Design review of a minibinder against 5-hydroxyisourate hydrolase

A tyrosine in the C-terminal Tyr-Arg-Gly-Ser tail marks this site on 5-hydroxyisourate hydrolase from Bdellovibrionota, where strands and loops faced an 85-residue helical minibinder. Every structure and binding outcome described here was computed, not measured.

Target sequence: MISTHILDTSCGQPAANVSVHLEKRVDGDWKTLAKELTNTDGRIAFDCPYEAGAYRLLFAVEDYFKTKKVESFFLITPVVFNITDTKRKYHVPLLVNPYGYSTYRGS

Starting binder: HHHHHHISEEELEKVKRRAQRKIDKVEDLYEEKKGHLSRHERRRIRRTFREAKRQLRKANPDNRLGIMRYIYKELFKIEDFLEDQ

The predicted pose of the binder on its target:
């Protein structure tokens, strides 16, 4: 299972209703596997089977900050990662503010 | 006239109370989960809580944004780590 959790570090609250695309690279192109909105806790668990390969999460952060009426810099924040062990879970959180973001692989 | 970006002392205290409540919530989660952690992990997390509280005491109208971002980032990392235990 691939999952994410988004914190808005400008206010210390989870970022709800953020659109996130999960994509897999197939034959040199990106194929959309899922498109979800974060829940009230700022979380998504993508319920789709996956294989080894290159994946990316695209976080629609501009739309999120526009809804809050906050000026921001990034439009979409891509996080590209590799999956080799298909028998484990992958958690890829996002920490975001209007002018910066960071990510890491959760345990 | 140097204070375009200052918040009031009342607003500062509200921000600090909110951060303290978040620290308390994550400390409660830590106490619930600590039996599953190594000695090294417990020491690292306790040190982080102490540093967060120290930084919160230092918060003033000029530095509060950086301090709050630091605190929320560290608490989020701990919370996510603990939820996976």
């Amino acid at each position: 299972m691939i999952s994410t959790h988004i914190l808005d570090t400008s206010c210390g609250q989870p970022a709800a209703n953020v659109s996130v695309h999960l994509e897999k690279r197939v034959d040199g192109d990106w194929k959309t596997l899922a498109k979800e909105l974060t829940n009230t806790d700022g979380r998504i668990a993508f319920d789709c089977p996956y294989e080894a390969g290159a994946y990316r999460l695209l976080f629609a952060v501009e739309d999120y900050f526009k809804t809050k009426k906050v000026e921001s810099f990034f439009l979409i924040t891509p996080v590209v990662f590799n999956i080799t062990d298909t028998k484990r879970k992958y958690h890829v959180p996002l920490l975001v503010n209007p002018y910066g973001y960071s990510t890491y692989r959760g345990s | 006239h140097h204070h375009h970006h200052h918040i009031s002392e009342e607003e500062l205290e509200k921000v600090k109370r909110r951060a303290q409540r978040k620290i308390d919530k994550v400390e409660d989660l830590y106490e619930e989960k600590k039996g599953h952690l190594s000695r090294h992990e417990r020491r690292r997390i306790r040190r982080t809580f102490r540093e967060a509280k120290r930084q919160l005491r230092k918060a003033n109208p000029d530095n509060r944004l950086g301090i709050m971002r630091y605190i929320y980032k560290e608490l989020f990392k701990i919370e996510d780590f603990l939820e996976d235990q």

The starting design, which served as the initial baseline, met the target through its third helix.

The first candidate combined F76L, K77D and D80E. The binder's Phe76 had rested against target His5, Leu7, Pro93, Leu95 and Tyr104, and its Lys77 against Tyr104. Its Asp80 had hydrogen-bonded to target His5 and Tyr104 and formed a salt bridge with Arg43. Predicted binding was reduced, and no reliable complex emerged. Losing the ring or adding negative charge may have hurt, but the swaps could not be separated.

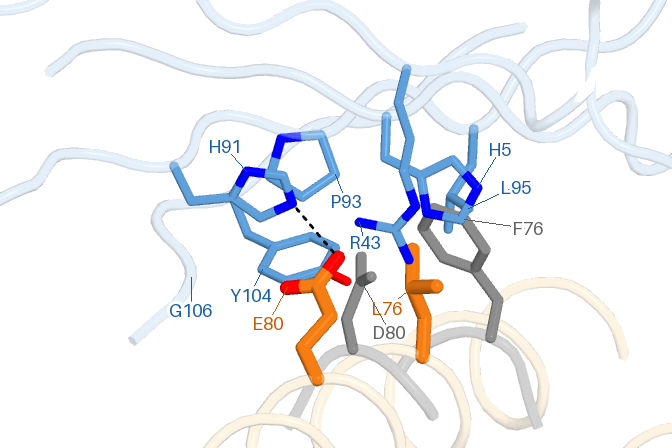
F76L and D80E near target His5, Arg43, Leu95 and Tyr104, with old side chains gray, new ones orange and target residues blue. In every panel, a dashed line is a polar contact in that particular model; a bond that most other predictions lack is treated as absent in the text.

K73M, K77E and D80E changed the same two Tyr104 partners along with binder Lys73, which lay against target Leu95. This was a predicted loss, again without a dependable pose. Both candidates had made position 77 acidic and lengthened Asp80, so either change might have been responsible.

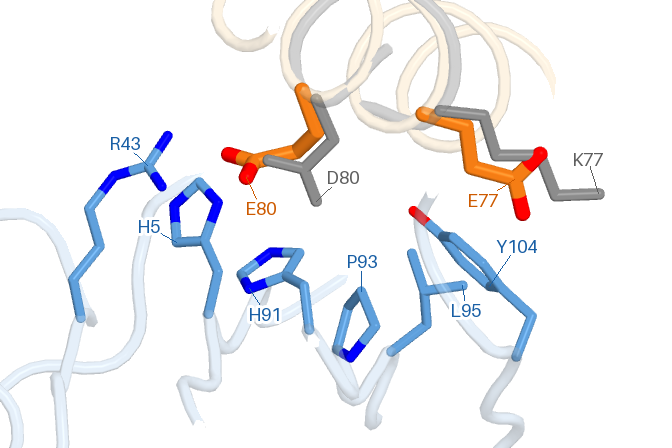
D80E and K77E, overlaid on the baseline pose, near target His5, Arg43 and Tyr104.

R69Q, K73L and F76Y altered binder Arg69, which only grazed target Thr9 and Asn97, together with Lys73 on Leu95 and Phe76 in its largely hydrophobic patch. Predicted binding improved greatly, and this became the baseline. The binder shifted, and Gln69 hydrogen-bonded to target Thr9, Asn97, Ser102 and the Leu95 backbone. Leu73 covered Leu95, Ser102 and Tyr104, while Tyr76 kept the old ring's partners except Pro93 and added a backbone hydrogen bond with Tyr104.

Elsewhere, binder Arg18 reached target Gly12 and binder Leu65 reached Ser10 and Asn97, while Tyr72 left Cys11 and Asp80 released His5 and Arg43. A neutral amide among polar groups, next to fuller hydrophobic packing, plausibly explained the gain, though the swaps shared the credit.

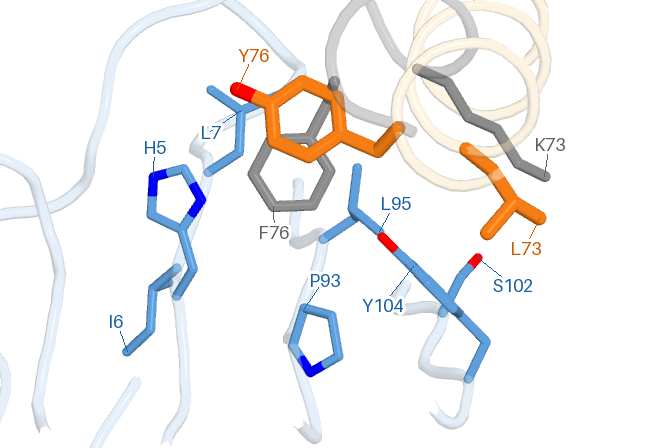
F76Y and K73L beside target His5, Leu7, Leu95, Ser102 and Tyr104.

L73V shortened the binder leucine that spanned target Leu95, Ser102 and Tyr104. Predicted binding was reduced. Valine reached only Leu95, and binder Asp80 traded Tyr104 for hydrogen bonds to Ser107. Those bonds, and a new one from the binder's Leu65 backbone to Asn97, apparently did not make up for the shorter reach.

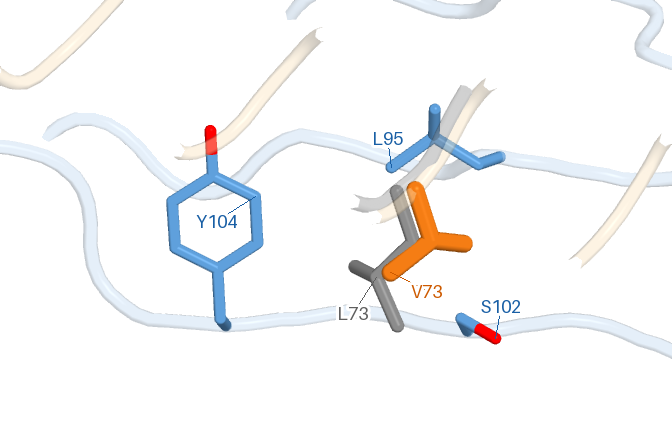
L73V with target Leu95, Ser102 and Tyr104.

Y72A removed the binder ring that lay across target Leu7, Thr9 and Gly12. A large predicted loss followed. Alanine retained only Thr9, suggesting that this surface, left open by glycine's lack of a side chain, needed a broad group to cover it.

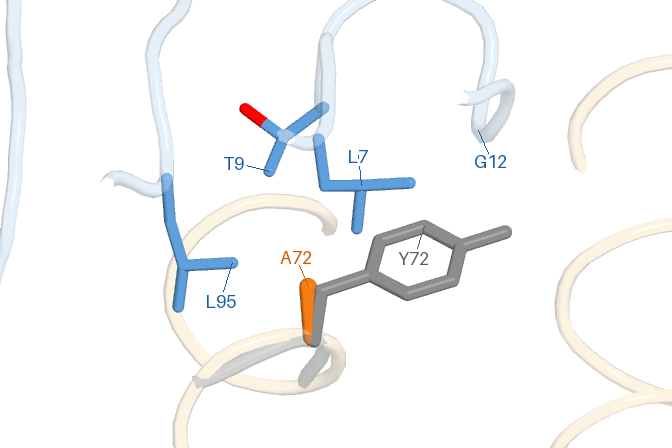
Y72A with target Leu7, Thr9, Gly12 and Leu95.

L73Q put an amide in place of the leucine contacting target Leu95, Ser102 and Tyr104. Predicted binding fell sharply. Gln73 stayed on Leu95 and hydrogen-bonded to Ser102, but neither it nor Asp80 packed against Tyr104. Taken with valine, this suggested that the position needed both reach and nonpolar character.

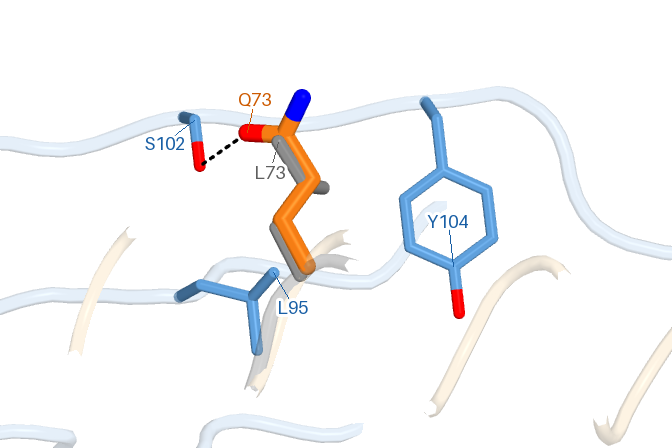
L73Q with target Leu95, Ser102 and Tyr104.

Q69Y replaced the binder glutamine that bonded to target Thr9, Asn97, Ser102 and the Leu95 backbone. The predicted loss was large, and the binder could not be placed with confidence. A rigid ring tipped by a hydroxyl probably could not reproduce the amide's bonding geometry.

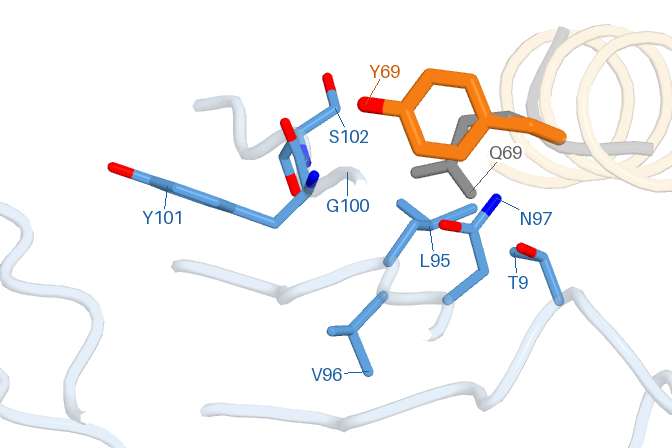
Q69Y among target Thr9, Leu95, Asn97 and Ser102.

Q69W set an indole at the same polar junction, where glutamine also packed against Thr9. Predicted binding was greatly reduced, with no trustworthy pose. Tryptophan was likely too bulky, and it lacks the amide's acceptor oxygen.

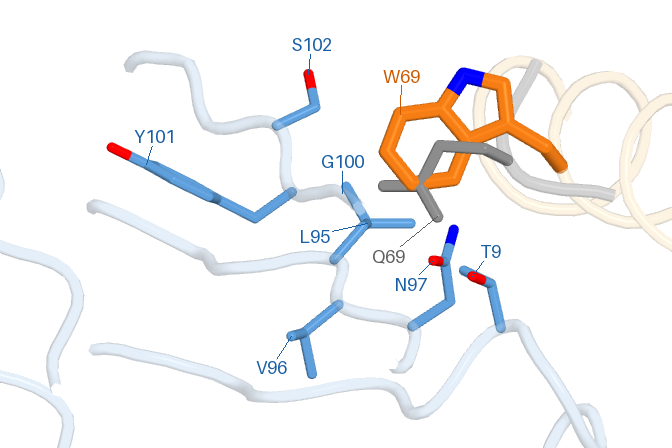
Q69W among target Thr9, Leu95, Asn97 and Ser102.

Q69R exchanged that hydrogen-bonding glutamine for the original arginine. The result was a predicted loss. Arg69 lay along target Thr9, Gly100, Tyr101 and Ser102, but of glutamine's hydrogen bonds it kept only the one to Ser102, while the binder's Leu65 backbone gained one to Asn97. Arginine's length and flat head may have allowed a partial fit. This lone reversal showed that Gln69 contributed to the earlier predicted gain.

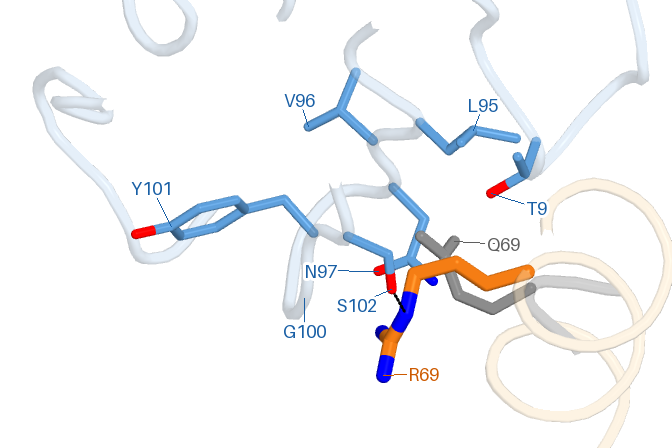
Q69R with target Thr9, Gly100, Tyr101 and Ser102.

H4V changed a histidine in the binder's N-terminal loop that had no consistent target partner. Predicted binding was essentially unchanged, and the baseline stood. Val4 touched target Glu71, a peripheral contact that seemed to add little.

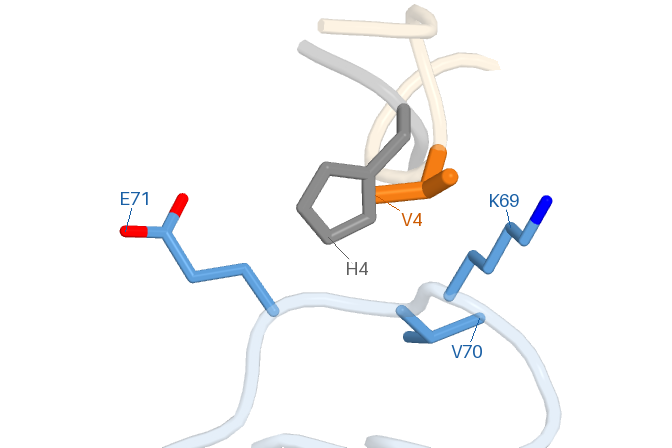
H4V near target Lys69, Val70 and Glu71.

H5S replaced the binder's own His5, which only brushed target Tyr99. This too left predicted binding about level and was not kept. Serine brushed the same ring, and binder His4 gained a hydrogen bond to target Glu71, probably too exposed to matter.

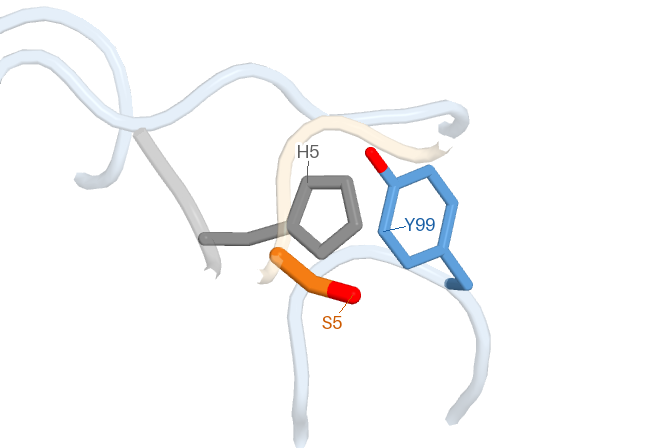
H5S beside target Tyr99.

Q69K placed an amine where the binder's amide had linked target Thr9, Leu95, Asn97 and Ser102. Predicted binding dropped steeply, leaving no credible pose. Lysine cannot accept hydrogen bonds and, with a more concentrated charge than arginine, may have been costlier to bury.

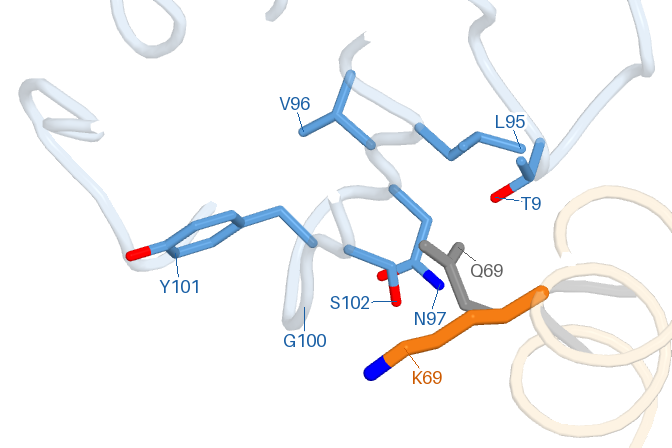
Q69K among target Thr9, Leu95, Asn97 and Ser102.

Q69E, K77H and D80E altered that same amide along with binder Lys77 and Asp80, both of which contacted target Tyr104. A large predicted loss resulted, with the binder's position uncertain. Glutamate has glutamine's shape but normally cannot donate a hydrogen bond to a backbone carbonyl, although the other swaps may also have contributed.

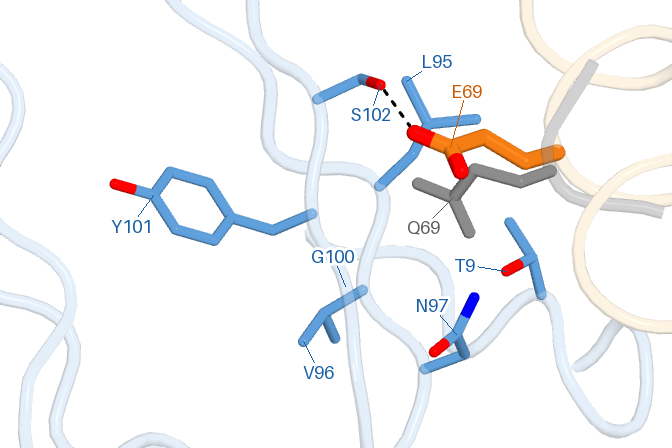
Q69E among target Thr9, Leu95, Asn97 and Ser102.

H4Y, H5W and M68S involved lightly engaged binder residues: His4 had no regular partner, His5 skimmed target Tyr99 and Met68 skimmed Thr9. Predicted binding was much reduced, and no convincing complex formed. The sparse original contacts did not explain so large an effect.

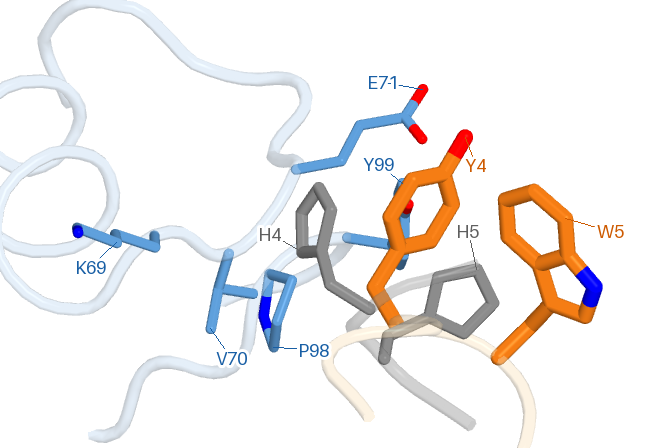
H5W and H4Y, overlaid on the baseline pose, near target Glu71, Pro98 and Tyr99.

L65H, M68T and D84K changed binder Leu65, which nestled against target Ser10, Asn97, Pro98 and Tyr99, as well as Met68 near Thr9 and Asp84 against Ser107. The predicted loss was again large, with no settled pose. Disturbed packing at position 65 was one possible cause, but both this and the preceding candidate also removed Met68, which might have supported the binder's fold.

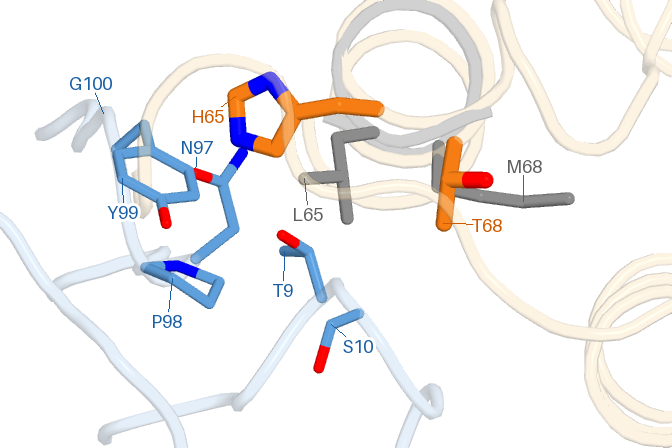
L65H and M68T, overlaid on the baseline pose, near target Thr9, Ser10, Asn97 and Tyr99.

S8T added a methyl group to a binder loop serine with no lasting target contact. Predicted binding was about the same, so the baseline stayed. Threonine likewise found no partner.

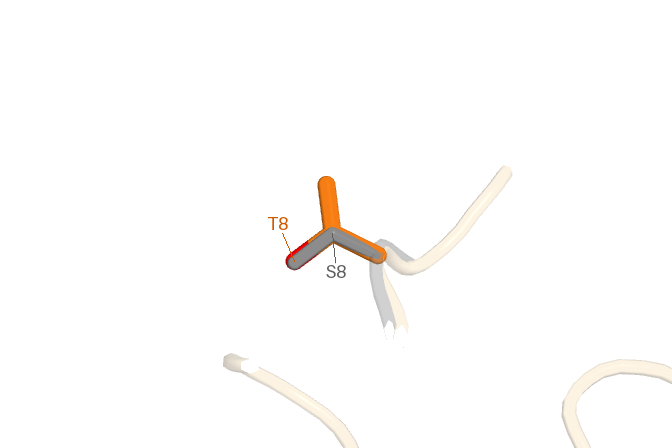
S8T, with no target residue close enough to be drawn.

Y72F removed the hydroxyl from the binder ring covering target Leu7, Thr9 and Gly12. Predicted binding improved, and the swap was kept. Phe72 held the same partners, while binder Leu65 lost Pro98, so the contacts alone did not account for the gain. Given the alanine result, the ring seemed to be the useful part, and the hydroxyl may have cost hydration without gaining a bond.

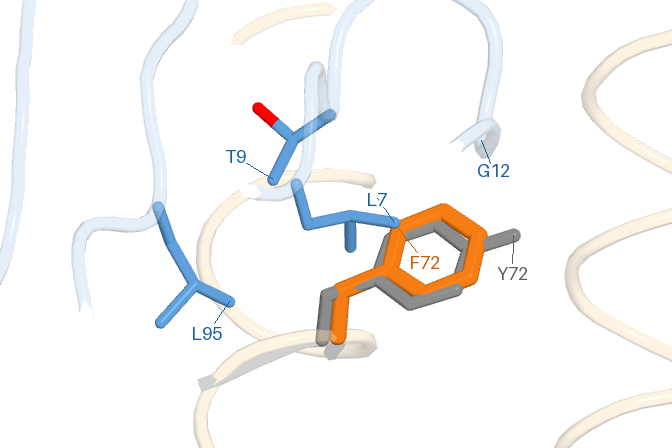
Y72F with target Leu7, Thr9, Gly12 and Leu95.

This candidate was the best overall. It carried R69Q, Y72F, K73L and F76Y, with a confidently modelled interface and predicted binding far above that of the start.

Final binder: HHHHHHISEEELEKVKRRAQRKIDKVEDLYEEKKGHLSRHERRRIRRTFREAKRQLRKANPDNRLGIMQYIFLELYKIEDFLEDQ

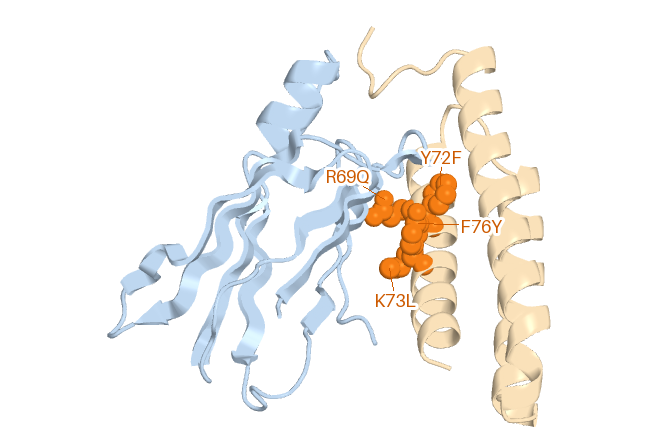
The final complex, with the target pale blue, the binder pale orange and side chains that differ from the start as orange spheres.

For this target, the predictions favored a helix presenting a neutral amide beside a hydrophobic face. Binder position 69 wanted glutamine, which can both donate and accept hydrogen bonds among target Thr9, Asn97, Ser102 and the Leu95 backbone. Position 72 wanted a ring over Leu7, Thr9 and Gly12, preferably phenylalanine, and position 73 wanted leucine's nonpolar reach across Leu95, Ser102 and Tyr104. Tyr76 against target His5 and Leu7, Lys77 and Asp80 against Tyr104, and Leu65 against Ser10 and Asn97 completed the face, though none was tested alone.

The predictions disfavored aromatic or positively charged residues at binder position 69, alanine at 72, and a shorter or polar side chain at 73. Glutamate at 69 or 80, acids at 77 and replacements for Leu65 or Met68 appeared only in combinations with predicted losses, so they warranted caution. Single swaps in the binder's N-terminal loop offered no predicted benefit.